# Mutating a nanobody against a Lactobacillus PadR regulator

The target, a PadR family transcriptional regulator from Lactobacillus: MAIQIQTRLLEGTVLAFINQEDLYGYALTQQVQAVFNISESTIYPVLRRLKKEKYLVTYDEPFQGRNRRYYKITKAGKVELQIINAEWNEFKTKVDQVYRKKVNY

The starting nanobody: ELQLVESGGGLVQAGGSLTVSCAASGFTISSYMTGWSRQAPGKERELVAYILTSGTIIYEDTVKGRFTISRDNAKNTLYLQMNSLKPEDTAMYYCARRDSSGTSSDYWGQGTQVTVSG

The two are predicted to dock like this:
Amino acid sequence: MAIQIQTRLLEGTVLAFINQEDLYGYALTQQVQAVFNISESTIYPVLRRLKKEKYLVTYDEPFQGRNRRYYKITKAGKVELQIINAEWNEFKTKVDQVYRKKVNY
Amino acid sequence: ELQLVESGGGLVQAGGSLTVSCAASGFTISSYMTGWSRQAPGKERELVAYILTSGTIIYEDTVKGRFTISRDNAKNTLYLQMNSLKPEDTAMYYCARRDSSGTSSDYWGQGTQVTVSG
Repeated sequence: MAIQIQTRLLEGTVLAFINQEDLYGYALTQQVQAVFNISESTIYPVLRRLKKEKYLVTYDEPFQGRNRRYYKITKAGKVELQIINAEWNEFKTKVDQVYRKKVNY
Repeated sequence: ELQLVESGGGLVQAGGSLTVSCAASGFTISSYMTGWSRQAPGKERELVAYILTSGTIIYEDTVKGRFTISRDNAKNTLYLQMNSLKPEDTAMYYCARRDSSGTSSDYWGQGTQVTVSG
């Protein structure tokens, strides 16, 4: 089976998209799904957790007779995104070093 | 027993400098992601600067270029050198250790007050 995205990295992905612009849930889901083959049922728990940790806040805007719930990144969320990016780079470096030693024999 | 003891806070004029320190005991600071958070009155605690176990340093955007985090592994001590201080930097400064992803389970000390006047 192909490598599945780890939850921590999915948190970073969600924060990264919202850091570019505020997004409502459906728009965010479509942007994530354009990169990774994952379900809405995997994405929405991540949004809930990021809001609970105060990395995201929400607001509602009327749109065509409905309310859209937008997600906005907080100052804490921007710092957390930097941390996740650093954790990914450290993890990637370790994996690459092992593969270089073992695969290139 | 795990302890984080901050010191070095005080009153400083805007544009001034101050260094705060954190003596850690009960764990090795280089084995964890450690750093500084701050809380101003009526505001939520915010991350300021952290060092990952790799040595990678993360700064919050408003302190970049003004604050420098460092550690002395032999003394098991963490430092935050704060330059070009602004009244907005007034806060209680906490040394912290991150035990898991996210900040909800961080360990931190009782803090040291930094007050920037004028």

Numbering runs sequentially along each chain and follows no antibody scheme. The structures are models, and every change in binding is judged by computation rather than by experiment.

The site is mostly helical, with the target's nonpolar V79, I83 and A86 set among polar and charged residues. In the binder's CDR2 loop, L52 and T56 rest on target A86, S54 on E90, and I58 on Q82 and I83. M33 of CDR1 also meets I83. In CDR3, R98 forms a salt bridge with target E80 near the like-charged target R8, which binder S101 touches. From the framework, L47 and E60 lie against target V79, while E44 pairs with target K54, and E46 and E60 with K75.

Each variant is made from, and compared with, the best design so far, called the parent. All mutations are in the binder.

## T103N

T103N in CDR3 leaves predicted binding about the same. Threonine only grazes target E53 and Y55, whereas asparagine makes a backbone hydrogen bond to Y55. A new hydrogen bond need not bring a net gain, and the starting design remains the parent.

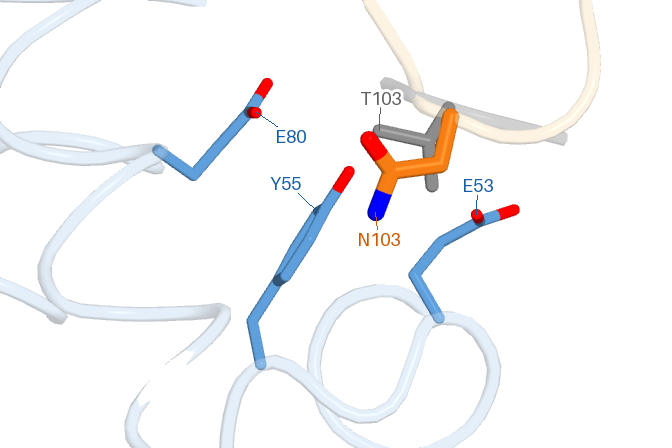
T103N near target E53, Y55 and E80, with the old side chain in gray, the new one in orange and target residues in blue. Here and below, any dashes link polar atoms that lie close in one sampled model; the discussion ignores those that don't recur across predictions.

## T56R

T56R in CDR2 gives a poorer predicted binder and is dropped. Arginine keeps threonine's contact with target A86, and binder S104 gains a hydrogen bond to target E53. The contacts do not explain the decline, though a long side chain may fit poorly against this helix.

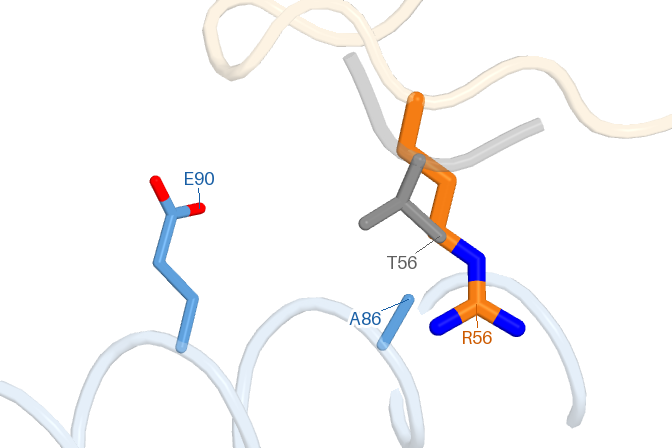
T56R beside target A86 and E90.

## T56W

With T56W, the nanobody is again a poorer predicted binder, so threonine stays. Tryptophan still rests on target A86. Elsewhere, binder L52 gains target E87 and binder E60 loses target V79. Since arginine and tryptophan differ in chemistry but are both large, size is a plausible shared problem.

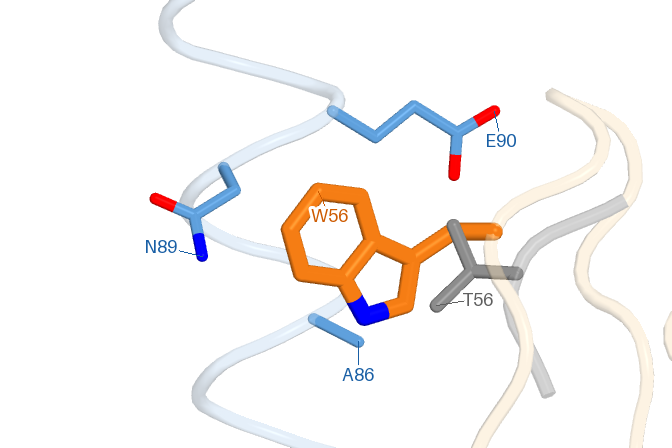
T56W beside target A86, N89 and E90.

## I58V

Shortening a CDR2 side chain with I58V makes neither a better nor a poorer predicted binder. Valine holds on to target Q82 but gives up I83, while binder S104 gains a backbone hydrogen bond to target E53. The parent is unchanged.

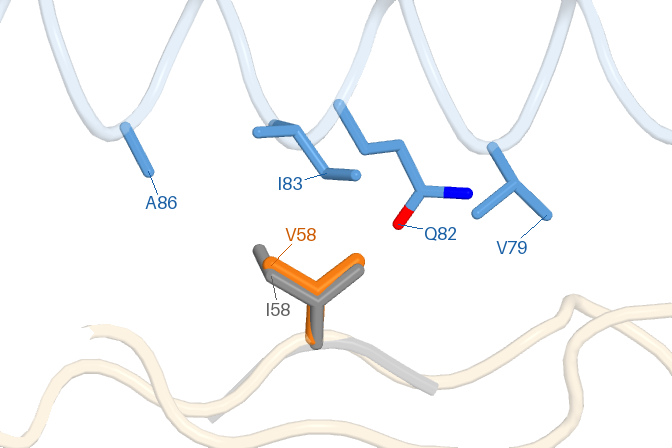
I58V with target V79, Q82, I83 and A86.

## T56R, G102S and S104G

Combining T56R with G102S and S104G in CDR3 yields a poorer predicted binder, which is set aside. R56 leaves target A86 and only brushes E90, positions 102 and 104 lose their faint contacts, and binder I58 loses target I83. T56R is unfavorable alone, but the other mutations may contribute.

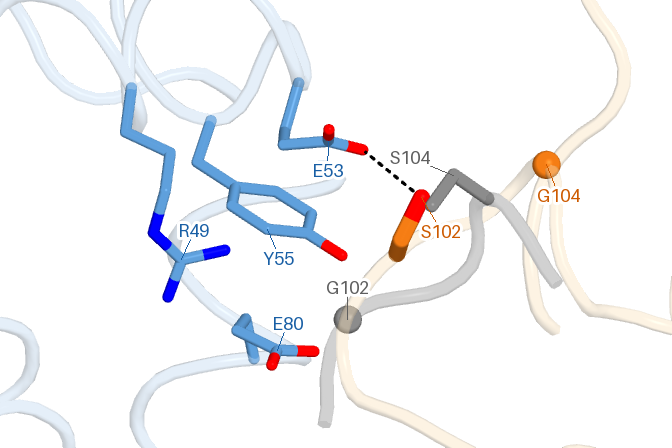
G102S and S104G near target R49, E53, Y55 and E80.

## M33I, Y59N and R98L

The variant carrying M33I, Y59N and R98L is a far poorer predicted binder and is discarded. It cannot be placed reliably on the target, so its contacts are unknown. In the parent, M33 meets target I83, Y59 grazes Q82 and R98 pairs with E80. Leucine cannot form that salt bridge, a possible cause that this combination does not isolate.

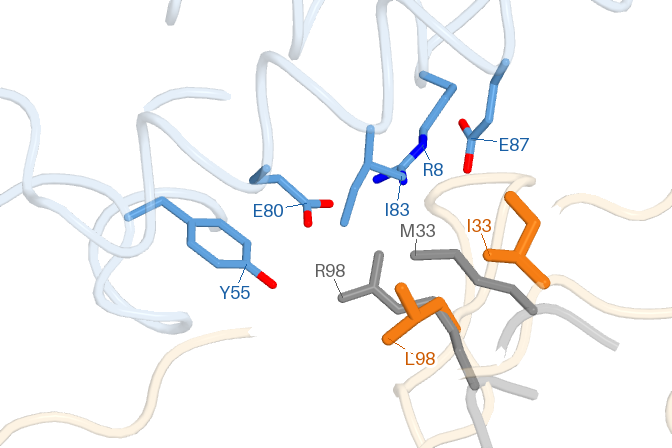
R98L and M33I with target R8, E80 and I83.

## I58M, G102K and T103V

Together, I58M, G102K and T103V also make a far poorer predicted binder, and none is kept. The modelled placement is too uncertain to read. Methionine might disturb the fit of position 58 on target Q82 and I83, lysine brings positive charge near target R8, and valine removes a hydroxyl near target E53 and Y55.

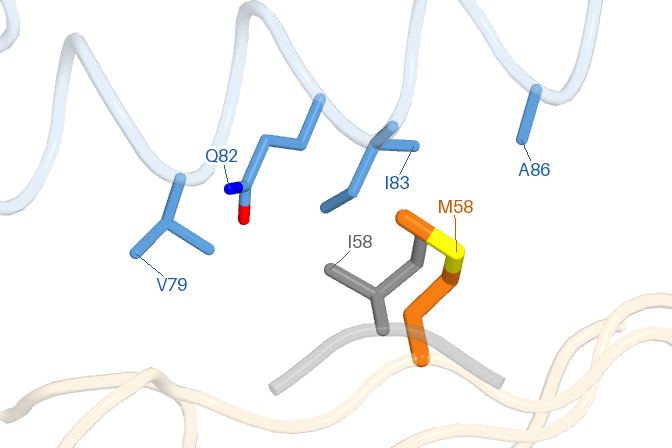
I58M with target V79, Q82, I83 and A86.

## S54G

S54G in CDR2 produces a better predicted binder and becomes the parent. Serine simply lies against target E90; now binder G54, G55 and T56 make backbone hydrogen bonds to it. Binder L52 also gains target E87, although binder E60 loses V79. Glycine allows backbone angles that other residues disfavor, which probably lets the loop curl around the glutamate.

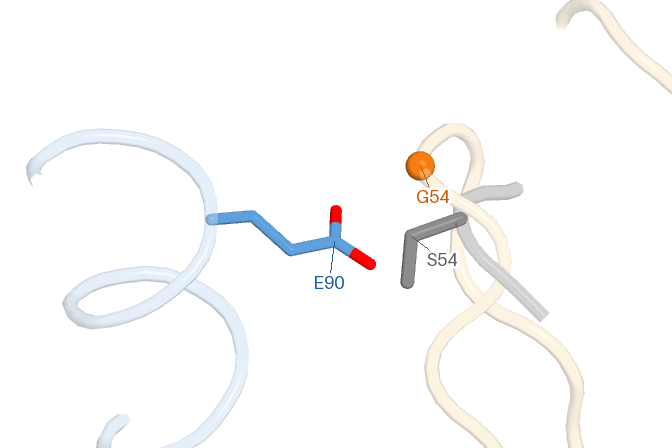
S54G beside target E90.

## S101P

Predicted binding holds roughly steady with S101P in CDR3. In this parent, serine only skims target R49, while proline settles against target R8. The added contact brings no clear benefit, and the mutation is not adopted.

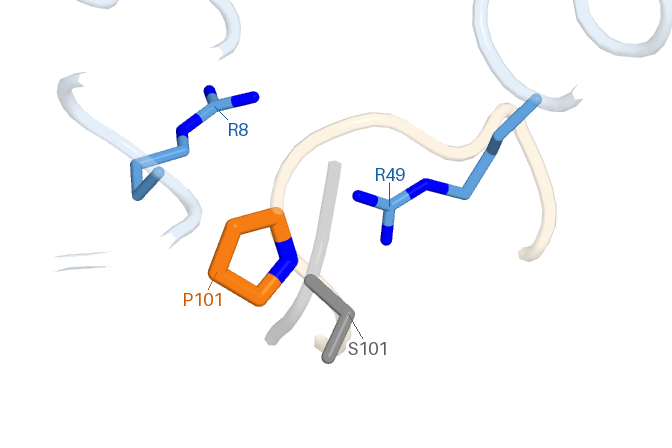
S101P near target R8 and R49.

## G54R

G54R turns the parent into a poorer predicted binder, so glycine stays. Arginine lies against target E90 and K94, but the backbone hydrogen bonds from binder positions 54 and 55 to E90 disappear. Their loss, along with a positive charge placed beside K94, likely accounts for the decline.

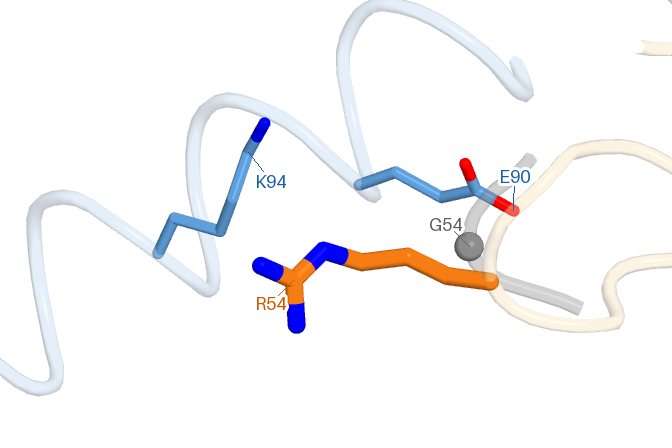
G54R beside target E90 and K94.

## D99Y

The CDR3 variant D99Y is about as good a predicted binder as the parent, which is retained. Neither aspartate nor tyrosine makes a lasting contact with the target, which may be why so large a chemical change matters so little.

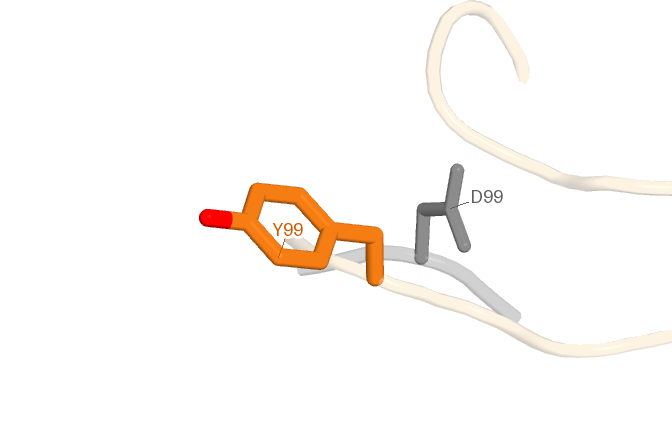
D99Y, with no target residue close enough to be drawn.

## M33L, G54S and S101G

M33L, G54S and S101G add up to a poorer predicted binder and are not carried forward. L33 keeps the contact with target I83, and position 101 still touches the target only lightly. S54 hydrogen-bonds to target E90, but binder G55 and T56 lose their backbone bonds to it. This largely reverses the contact changes of S54G, making position 54 the likeliest cause.

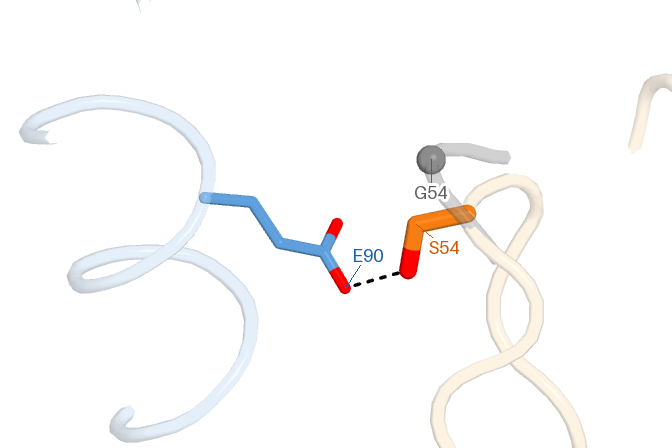
G54S beside target E90.

## I58V on the G54 parent

Made in the parent that carries G54, I58V gives a better predicted binder and is kept. Here isoleucine reaches only target Q82, whereas valine meets both Q82 and I83, and binder E60 regains target V79. The same mutation is neutral in the starting design, so the altered CDR2 loop may seat the shorter side chain differently. A mutation's value can depend on its background.

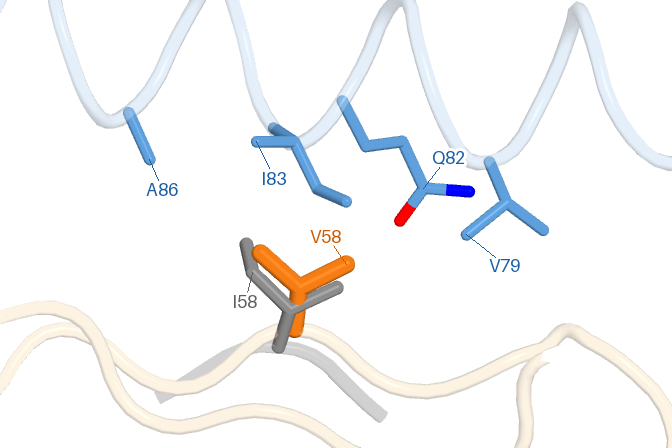
I58V with target V79, Q82, I83 and A86.

## G54N, S101E and S104Y

Introducing G54N, S101E and S104Y results in a far poorer predicted binder, and the parent stands. Y104 trades serine's backbone bond to target E53 for hydrogen bonds to R8 and E11 and packing against R49, E53, Y55 and E80. However, position 101 loses target R8, positions 54 and 56 lose their hydrogen bonds to target E90, and binder L52 no longer touches E90. These losses appear to outweigh whatever the tyrosine offers.

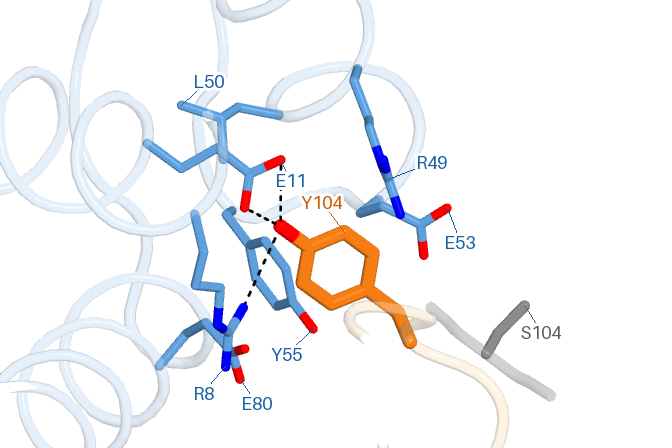
S104Y among target R8, E11, R49, E53, Y55 and E80, with the old binder laid onto the new pose.

## M33A, T53S and T56K

With M33A, T53S and T56K, the design is a much poorer predicted binder and is rejected. No dependable model of the complex emerges. Lysine replaces a threonine that touches target A86 and hydrogen-bonds to E90, echoing the earlier large residues at 56. Alanine also removes most of the side chain meeting target I83, while T53 only brushes E90. The effects cannot be separated.

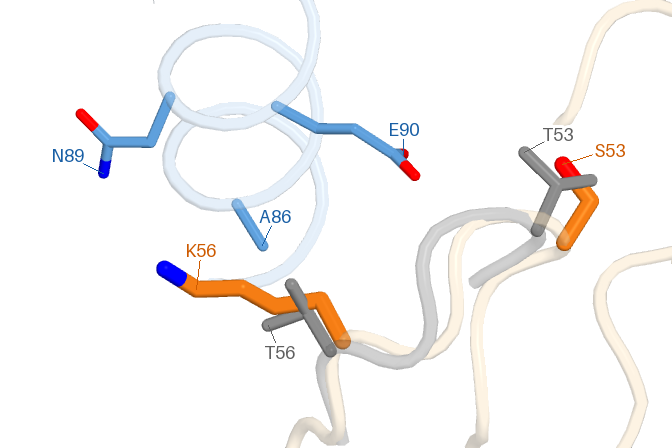
T56K and T53S near target A86, N89 and E90.

## S100G, S101P and G102Y

Changing CDR3 with S100G, S101P and G102Y makes a better predicted binder, the new parent. Where G102 only skims the surface, tyrosine hydrogen-bonds to target E11 and lies against E11, R49 and E53. Its ring suits the carbon stems of these charged side chains, and its hydroxyl suits a carboxylate.

Position 101 goes from packing against target R8 to a backbone hydrogen bond with it, while position 100 stays out of contact. S101P alone is neutral in an earlier parent, which hints at a role for the tyrosine, but the gain belongs to the set.

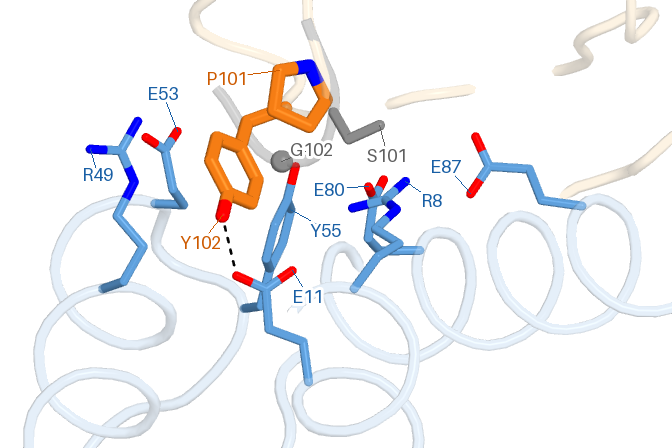
G102Y and S101P with target R8, E11, R49, E53 and Y55.

## M33T, I57T and T103S

The combination of M33T, I57T and T103S is a better predicted binder and is carried forward. T33 gives up methionine's contact with target I83, which binder Y50 now meets, and binder Y102 extends its packing to target Y55. S103 keeps the hydrogen bonds that T103 makes to Y55 in the parent, and position 57 in CDR2 remains off the interface. The benefit may come indirectly, through neighbors settling, and no single mutation can be credited.

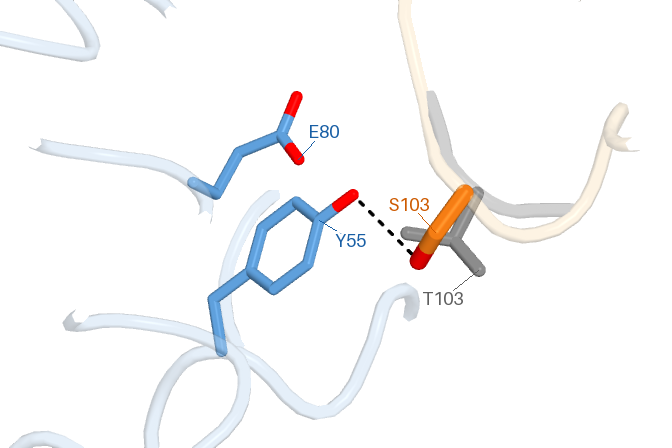
T103S near target Y55 and E80.

## R98K

R98K in CDR3 makes a far poorer predicted binder, so arginine stays. Lysine preserves the salt bridge to target E80 and avoids the close approach to target R8, against which binder P101 now packs. These contacts do not explain the drop. Arginine's flat guanidinium group may provide a reach or hydrogen-bond geometry that lysine cannot.

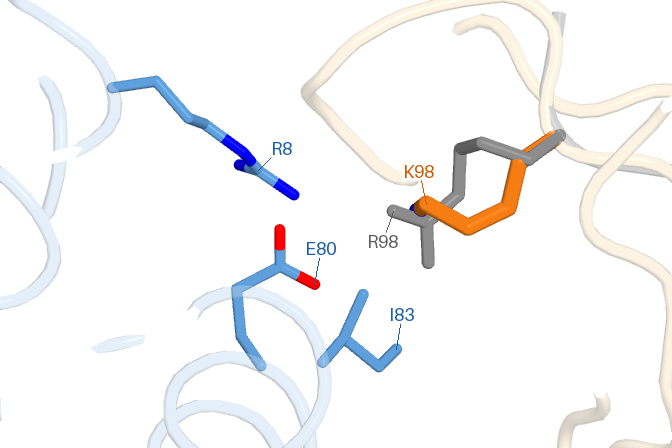
R98K with target R8, E80 and I83.

## L52E

L52E in CDR2 leaves a far poorer predicted binder with no trustworthy placement, and it is dropped. The parent's leucine lies across target A86, E87 and E90. Glutamate would put a negative charge beside acidic residues, so repulsion and lost nonpolar packing are likely causes.

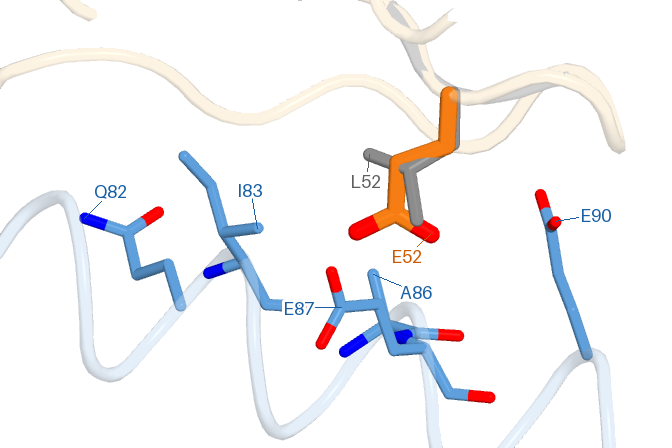
L52E near target A86, E87 and E90, with the variant laid onto the earlier design's pose.

## The final design

The best design carries M33T, S54G, I57T, I58V, S100G, S101P, G102Y and T103S. It is a far better predicted binder than the start, and its interface is modelled with confidence.

Its sequence: ELQLVESGGGLVQAGGSLTVSCAASGFTISSYTTGWSRQAPGKERELVAYILTGGTTVYEDTVKGRFTISRDNAKNTLYLQMNSLKPEDTAMYYCARRDGPYSSSDYWGQGTQVTVSG

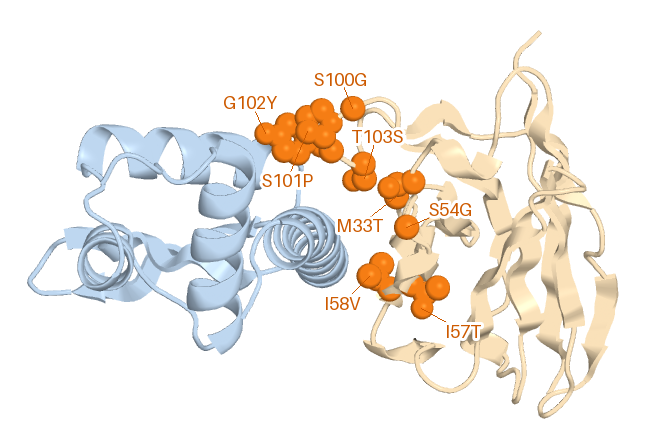
The whole final complex, with the target in pale blue, the binder in pale orange and side chains that differ from the start as orange spheres.

## What this target wants from a binder

Along the target helix from V79 to E90, the predictions favor close nonpolar packing: binder L47 on V79, Y50 on I83, a compact V58 on Q82 and I83, and L52 across A86, E87 and E90. They also favor glycine at 54 and a small, hydroxyl-bearing threonine at 56, which together hydrogen-bond to target E90.

In CDR3, the predictions favor arginine at 98 opposite target E80, where positive charge alone is not enough. As part of a set, they favor P101 beside target R8 and a tyrosine at 102 reaching E11, R49, E53 and Y55. Small polar residues at 103 and 104 supply hydrogen bonds to target Y55 and E53.

The models argue against an acid at binder position 52, replacing glycine at 54, large side chains at 56 and giving up arginine at 98. New contacts elsewhere are not expected to make up for loosening CDR2's hold on target E90.